Side-chain substitutions in a minibinder against a tunicate fatty-acid binding protein

A tryptophan on one of the target's helices is the most distinctive residue of this site, which also takes in neighbouring loops and strands. The target is a tunicate protein with a cytosolic fatty-acid binding domain, and the binder has 72 residues. All structures and outcomes here come from computed predictions, not from measurements of binding.

Target sequence: MALAGKWKLDKNENFDEYMKKVGVGWVLRKAGATVSSTTEITQEGNGIRVNTQSTVKSANVLFVPGVEQDVTTMDGRKVKSTLNGDMNSFIIVEKWDGRETTLKWELVGEEVHLTLTCDEVVCKRTHKRC

Starting binder: SEEERKREKVRQIFEQMFKLRKLYAENADELSRREKRQVRRLLLQLRIKAYLIAYGDGDDDDFDVDFFDDDQ

Predicted structure:
């Protein structure tokens, strides 16, 4: 399937501004800016598992599409998280404290793009299959 | 091999620690006392993670660094 596989972060654009916007402190922003990460996306039954591993933090969530779930983000926010879409393209919406951010995962050519959007701030993280 | 995988994980942690120490040194005069404590705690937790991977049983990708305890 299009998004299925193991993906290594290759390029990271505007991530510091995105992290500032969501409220991440200096230390976590600098730690996050310098980590290497790998995300594995798999289909498990009717769910989509998104498993990100890094030297600092990891997140491993099995999303049931359309179902709002309690998730603790890699940066420590306790959010209500809902995934919509399928293994070809999906969007995760995180809501906390009256705020919202979106995480769009899509295949673009041979790469997987993660677009992070919080209000006017847009971050793009580009991944290569590994 | 399992030993090679462990060594690579440990190497990546030490590389991360080196980068963080460099950033800390470059910004030390501008960091608050709280931010300095957070950096020291992160470096300690990364060292512990590396130790657990190198010498611990079954400790691959399950150990997460806990930045948020330093907010107290």
């Amino acid at each position: 399937m299009a998004l299925a596989g193991k993906w290594k972060l290759d390029k990271n654009e505007n991530f510091d501004e995105y992290m500032k916007k969501v409220g991440v402190g200096w230390v976590l922003r600098k730690a996050g800016a310098t980590v290497s990460s790998t995300t594995e996306i798999t289909q498990e039954g009717n769910g989509i598992r998104v498993n990100t591993q890094s030297t600092v933090k990891s997140a491993n969530v099995l999303f049931v599409p359309g179902v709002e779930q309690d998730v603790t983000t890699m940066d420590g926010r306790k959010v209500k998280s809902t995934l919509n879409g399928d293994m070809n393209s999906f969007i995760i919406v995180e809501k906390w404290d009256g705020r919202e951010t979106t995480l769009k995962w899509e295949l673009v050519g041979e790469e997987v793009h993660l677009t992070l959007t919080c209000d006017e701030v847009v971050c793009k993280r580009t991944h290569k299959r590994c | 091999s399992e030993e090679e995988r462990k060594r690579e994980k440990v190497r990546q942690i030490f590389e991360q620690m080196f980068k963080l120490r460099k950033l800390y040194a470059e910004n030390a005069d501008e960091l608050s006392r709280r931010e300095k404590r957070q950096v020291r705690r992160l470096l300690l937790q990364l060292r512990i993670k590396a130790y657990l991977i190198a010498y611990g049983d079954g400790d691959d990708d399950d150990f997460d660094v806990d930045f948020f305890d330093d907010d107290q």

Initially, the binder's first helix runs past the target's Trp26, Lys30 and Thr34, its second helix meets Val27 and Thr55, and a loop in its tail lies along Val56 to Ser58. Each round alters the incumbent, the best design so far, and is judged against it. Substituted residues always belong to the binder, and the residues they contact to the target.

Round 1 changes aspartate 64 to glutamate, which is predicted to be neutral. The longer loop side chain forms a salt bridge with Lys57 and still hydrogen-bonds to Ser58, but loses the bond to that serine's backbone. The exchange may simply balance out, and Asp64 stays.

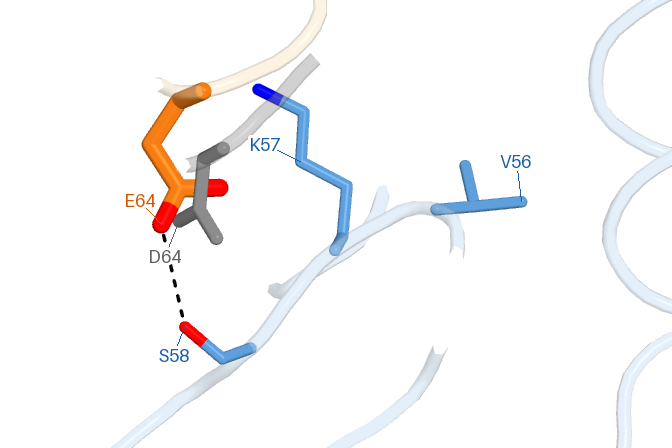
Aspartate 64 to glutamate near Val56, Lys57 and Ser58, with the old side chain gray, the new one orange and target residues blue. Each close-up shows one of several predicted models, with close polar atoms joined by dashes; the description keeps to bonds found in a majority of the models.

In round 2, glutamine 38 to glutamate is predicted to be tolerated, without gain. The glutamine, on the second helix, rests against Val27. The glutamate cannot be placed reliably, so its contacts offer no explanation, and it is not adopted.

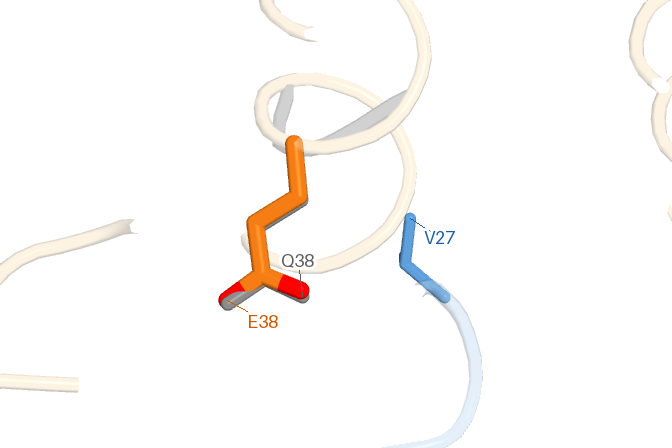
Glutamine 38 to glutamate beside Val27.

Round 3 takes glutamine 16 to aspartate, and the predicted effect is positive. From the first helix, glutamine hydrogen-bonds to Thr34 and the Ala31 backbone. Aspartate instead bonds to Thr55 and the Ser36 backbone, still lying against Val35. The binder's Gln12 now reaches Ser36, and its Leu20 reaches Thr34. A short carboxylate probably suits these hydroxyl and backbone donors and lets the helix settle closer. This design becomes the incumbent.

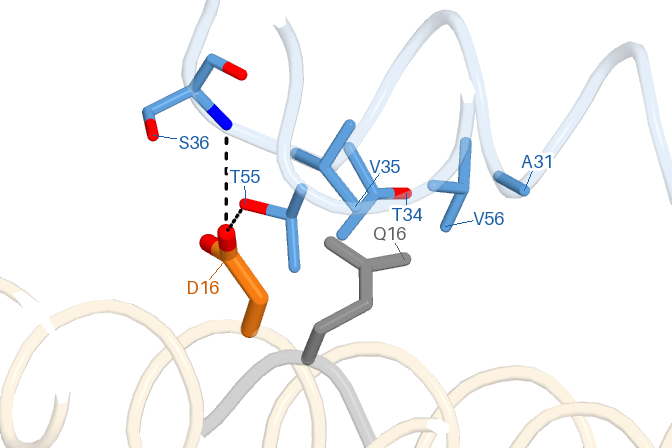
Glutamine 16 to aspartate among Ala31, Thr34, Val35, Ser36, Thr55 and Val56.

Phenylalanine 68 to tyrosine, in round 4, is predicted to be neutral. The phenylalanine only grazes Gly76, whereas tyrosine lies against Asp75 and Gly76 and hydrogen-bonds to the Asp75 backbone. These peripheral contacts apparently add little, and Phe68 remains.

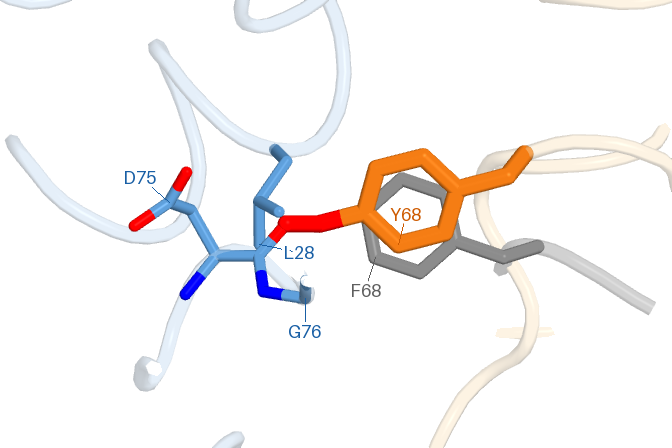
Phenylalanine 68 to tyrosine near Leu28, Asp75 and Gly76.

Round 5 converts isoleucine 13 to histidine, with no predicted change. Both rest on Thr55 from the first helix. The binder's Gln45 gains a hydrogen bond to the Val56 backbone, but its Val65 loses one there, and its contacts with Ser36 diminish. The incumbent stands.

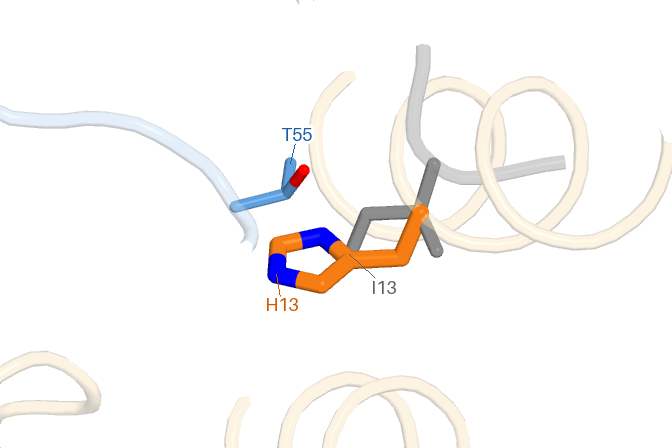
Isoleucine 13 to histidine beside Thr55.

Round 6 pairs glutamate 8 to alanine with valine 65 to isoleucine, a combination predicted to be tolerated but no better. Position 8 has no lasting contact in either form. Isoleucine preserves valine's packing on Val56 and its backbone hydrogen bonds to Val56 and Lys57, although the binder's Leu20 slips off Ala31. Neither is kept.

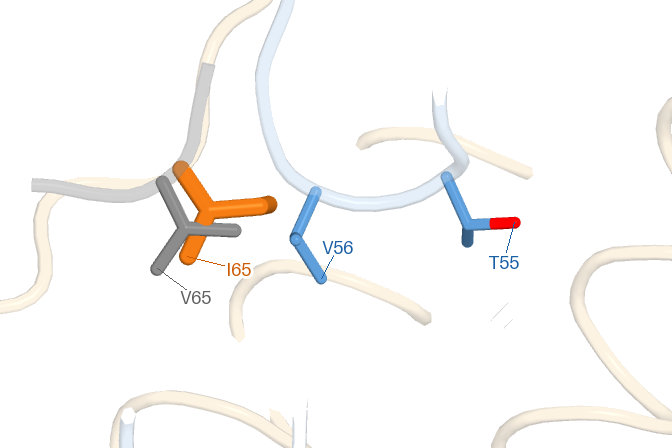
Valine 65 to isoleucine near Thr55 and Val56.

In round 7, aspartate 61 to glutamate together with aspartate 66 to asparagine is predicted to be neutral. Before and after, these loop residues merely brush the target, at Gln53 and Lys57 respectively, which may be why length and charge matter little. Both aspartates stay.

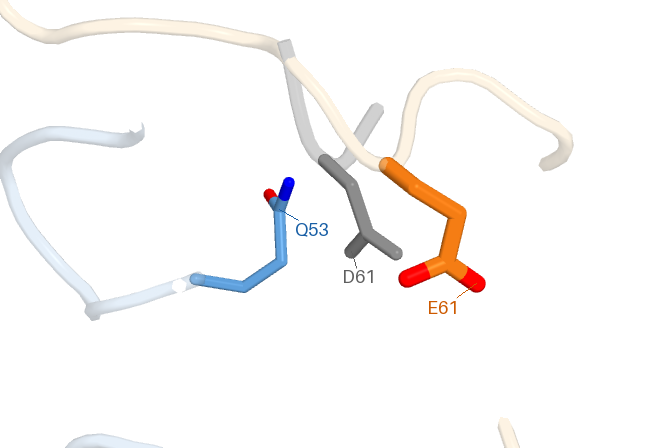
Aspartate 61 to glutamate near Gln53.

Round 8 shortens leucine 23 to valine, which is predicted to be advantageous. In the incumbent, this first-helix leucine only skims Trp26, Lys30 and Thr34, while valine sits against Lys30. The binder's Leu20 gains Val35, and its Tyr24 gains Trp26 and a hydrogen bond to the Val27 backbone. The smaller side chain plausibly lets its neighbours approach the target helix. Val23 is carried forward.

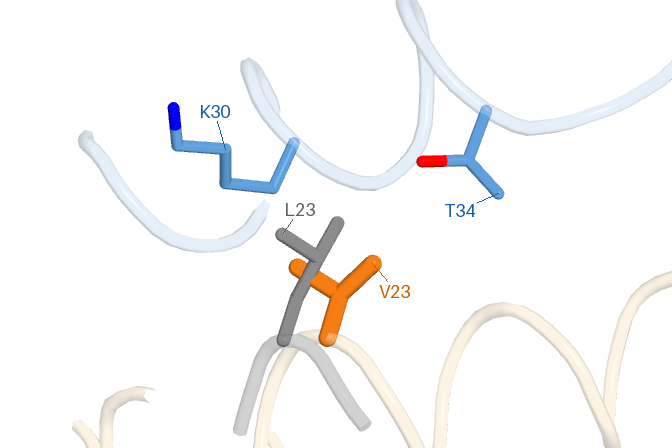
Leucine 23 to valine near Lys30 and Thr34.

Round 9 combines leucine 20 to alanine with leucine 42 to phenylalanine, and the result is expected to be a much weaker binder. Leu20 covers Ala31, Thr34 and Val35, whereas alanine scarcely reaches Thr34. On the second helix, phenylalanine turns slight contacts with Ala31 and Val56 into firm ones. Lost hydrophobic packing at position 20 is a likely cause, though crowding by the ring cannot be excluded. Both are discarded.

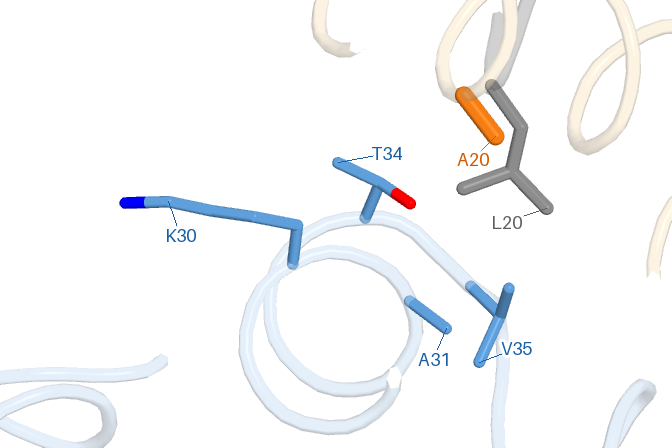
Leucine 20 to alanine near Lys30, Ala31, Thr34 and Val35.

For valine 65 to tyrosine, in round 10, the predicted effect is negligible. In the current incumbent's model, valine makes only glancing contact with Val56 and Lys57, and tyrosine does so with Lys57 alone. The ring appears to find no pocket, and Val65 stays.

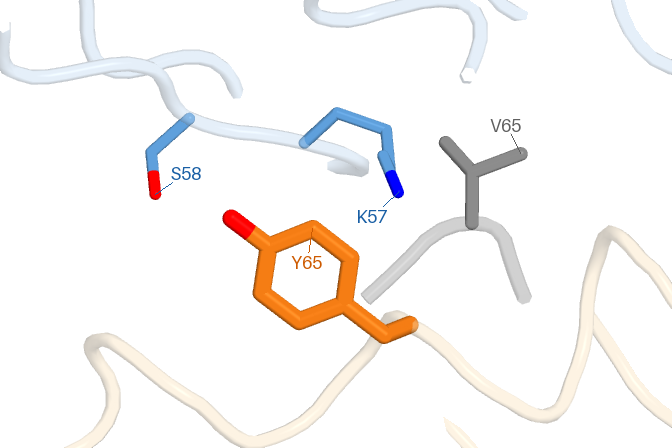
Valine 65 to tyrosine near Lys57 and Ser58, with the old binder overlaid on the new pose.

Round 11 changes phenylalanine 63 to isoleucine and is predicted to be neutral. Neither the ring nor the branched chain engages the target consistently from this loop position, and the incumbent is unchanged.

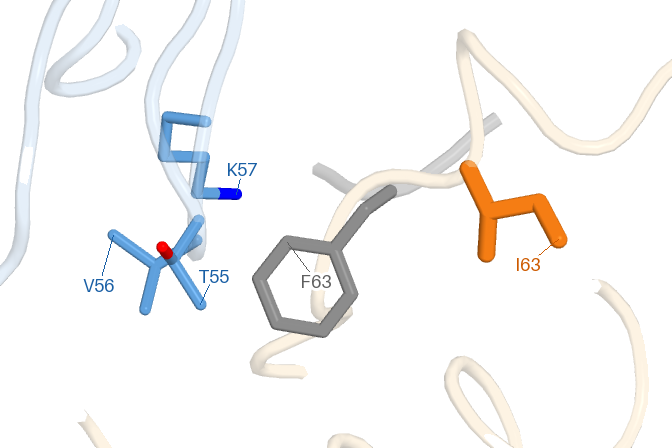
Phenylalanine 63 to isoleucine near Thr55, Val56 and Lys57.

Leucine 20 to asparagine, in round 12, is predicted to be strongly deleterious. Asparagine retains Ala31 but gives up Thr34 and Val35, and the binder's Ile13 leaves Thr55. A polar amide seems a poor match for this methyl-rich patch. Made alone, the substitution supports a need for hydrophobic bulk here, and Leu20 is retained.

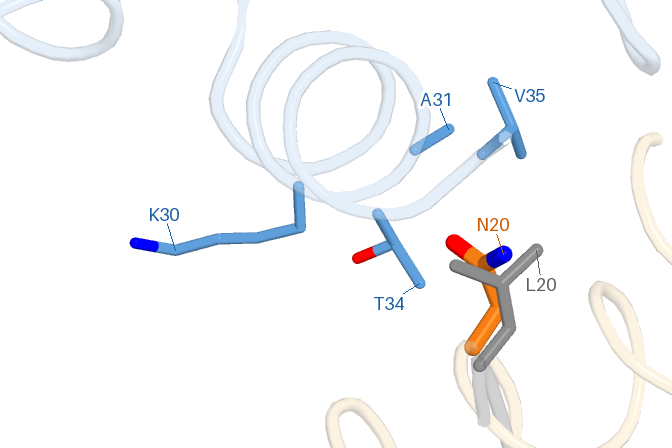
Leucine 20 to asparagine near Lys30, Ala31, Thr34 and Val35.

Round 13 takes phenylalanine 63 to methionine, which is predicted to be tolerated, without benefit. The flexible chain finds no stable partner either, suggesting that this position lies outside the working interface. Phe63 stays.

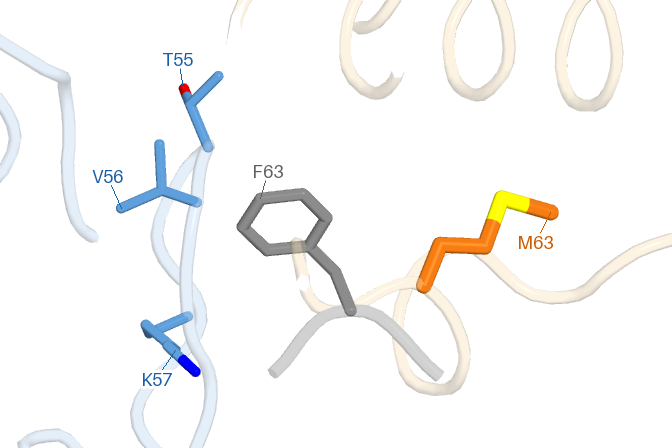
Phenylalanine 63 to methionine near Thr55, Val56 and Lys57.

Round 14 joins tyrosine 24 to glutamate with leucine 46 to lysine, and the predicted effect is strongly negative. Tyr24 lies against Trp26 and Val27, and Leu46, on the second helix, against Thr55 and Val56. Neither replacement can be positioned with confidence. Charges on these largely nonpolar surfaces are probably costly, but the two effects cannot be separated. Neither is adopted.

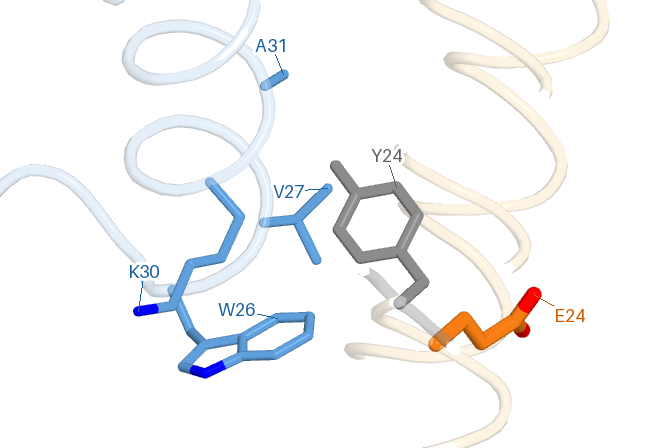
Tyrosine 24 to glutamate near Trp26, Val27, Lys30 and Ala31.

In round 15, aspartate 61 to asparagine is predicted to be neutral. Faint contacts with Gln53 and Ser58 disappear, as does the packing of the binder's Ile13 on Thr55. The charge seems dispensable, but the incumbent keeps it.

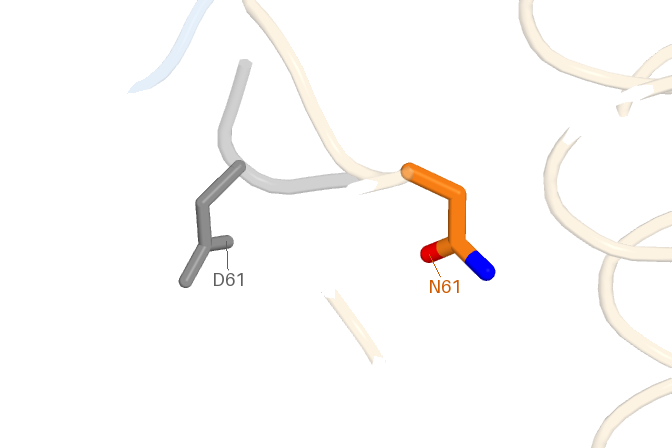
Aspartate 61 to asparagine, with the old binder overlaid on the new pose and no target residue near enough to draw.

Round 16 changes aspartate 16 to tyrosine, which is predicted to be severely damaging. Tyrosine bonds to the Ala31 backbone and touches Thr34, Val35 and Val56, much as the original glutamine did, but forfeits the hydrogen bonds to Ser36 and Thr55. Although the binder's Val23 gains Trp26, its Leu20 loses Ala31 and Thr34, and its Gln12 loses Ser36. The ring probably props this part of the helix away. Asp16 remains.

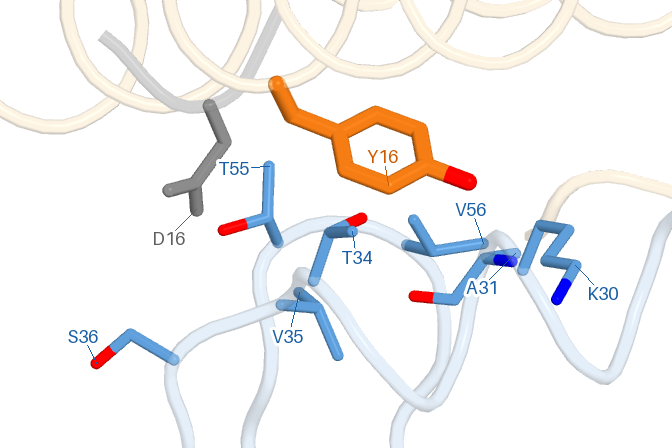
Aspartate 16 to tyrosine among Ala31, Thr34, Val35, Ser36, Thr55 and Val56.

Round 17 pairs tyrosine 24 to phenylalanine with phenylalanine 67 to isoleucine, giving what is expected to be a stronger binder. Phe24 keeps the packing on Trp26 and Val27 without the hydrogen bond to the Val27 backbone. In the tail, Ile67 settles on Val27 and Leu28, where the incumbent's phenylalanine has no persistent contact, while the binder's Ile13 leaves Thr55. Fuller nonpolar coverage of the target helix may explain the gain, though neither substitution can be credited alone. Both enter the incumbent.

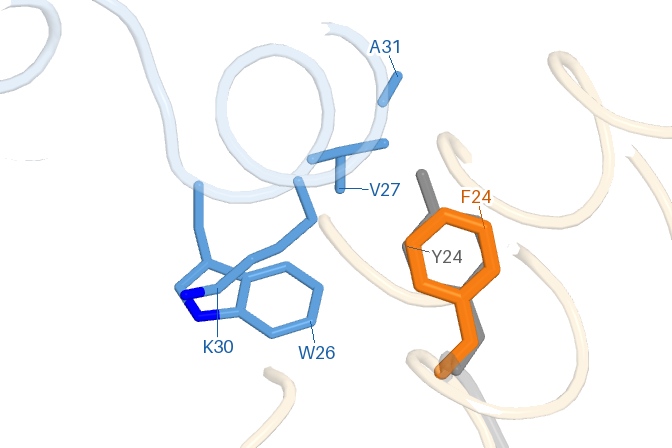
Tyrosine 24 to phenylalanine near Trp26, Val27, Lys30 and Ala31.

Aspartate 64 to glutamine, in round 18, is predicted to be neutral. Glutamine shifts its packing from Lys57 to Ser58 but preserves hydrogen bonding to the serine and its backbone, so a negative charge appears unnecessary. Asp64 stays.

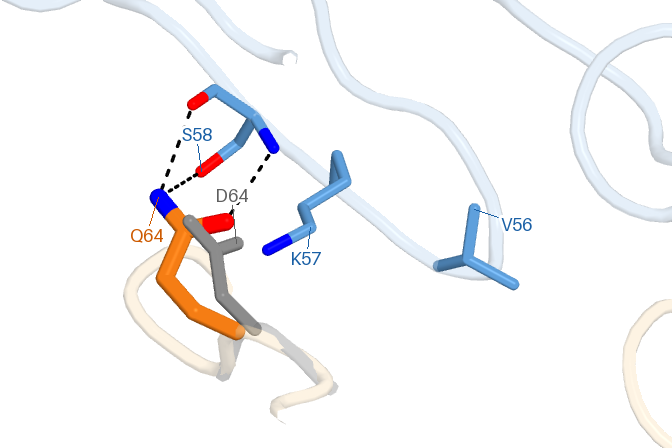
Aspartate 64 to glutamine near Val56, Lys57 and Ser58.

The best design is that of round 17, carrying Asp16, Val23, Phe24 and Ile67. Its interface is modelled with confidence, and it is expected to be a much stronger binder than the starting design.

Final binder: SEEERKREKVRQIFEDMFKLRKVFAENADELSRREKRQVRRLLLQLRIKAYLIAYGDGDDDDFDVDIFDDDQ

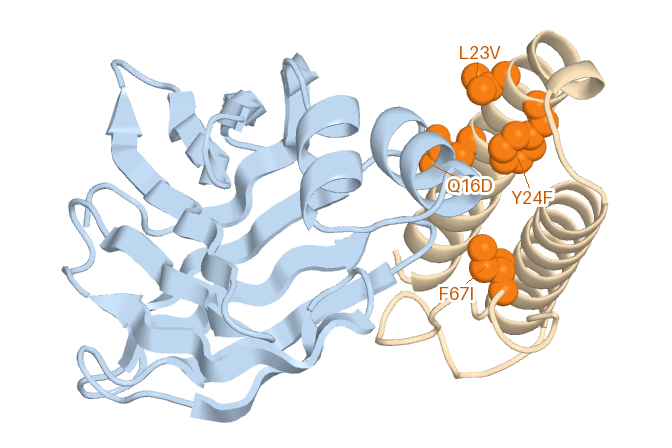
The final complex, with the target pale blue, the binder pale orange and side chains that differ from the start as orange spheres.

The predictions favor a close fit of the binder's first helix to this target. Position 16 is best served by a short hydrogen-bond acceptor, aspartate, facing Ser36 and Thr55. Position 20 calls for a hydrophobic residue such as leucine over Ala31, Thr34 and Val35, and position 23 for a compact valine against Lys30. Phenylalanine at 24 and isoleucine at 67 are favored together over Trp26, Val27 and Leu28, with Leu46 retained against Thr55. A polar residue at 64 maintains bonding to Ser58, while positions 61, 63 and 65 accept the alternatives tried. The predictions disfavor a bulky ring at 16, a polar side chain at 20, alanine at 20 combined with phenylalanine at 42, and charges introduced together at 24 and 46.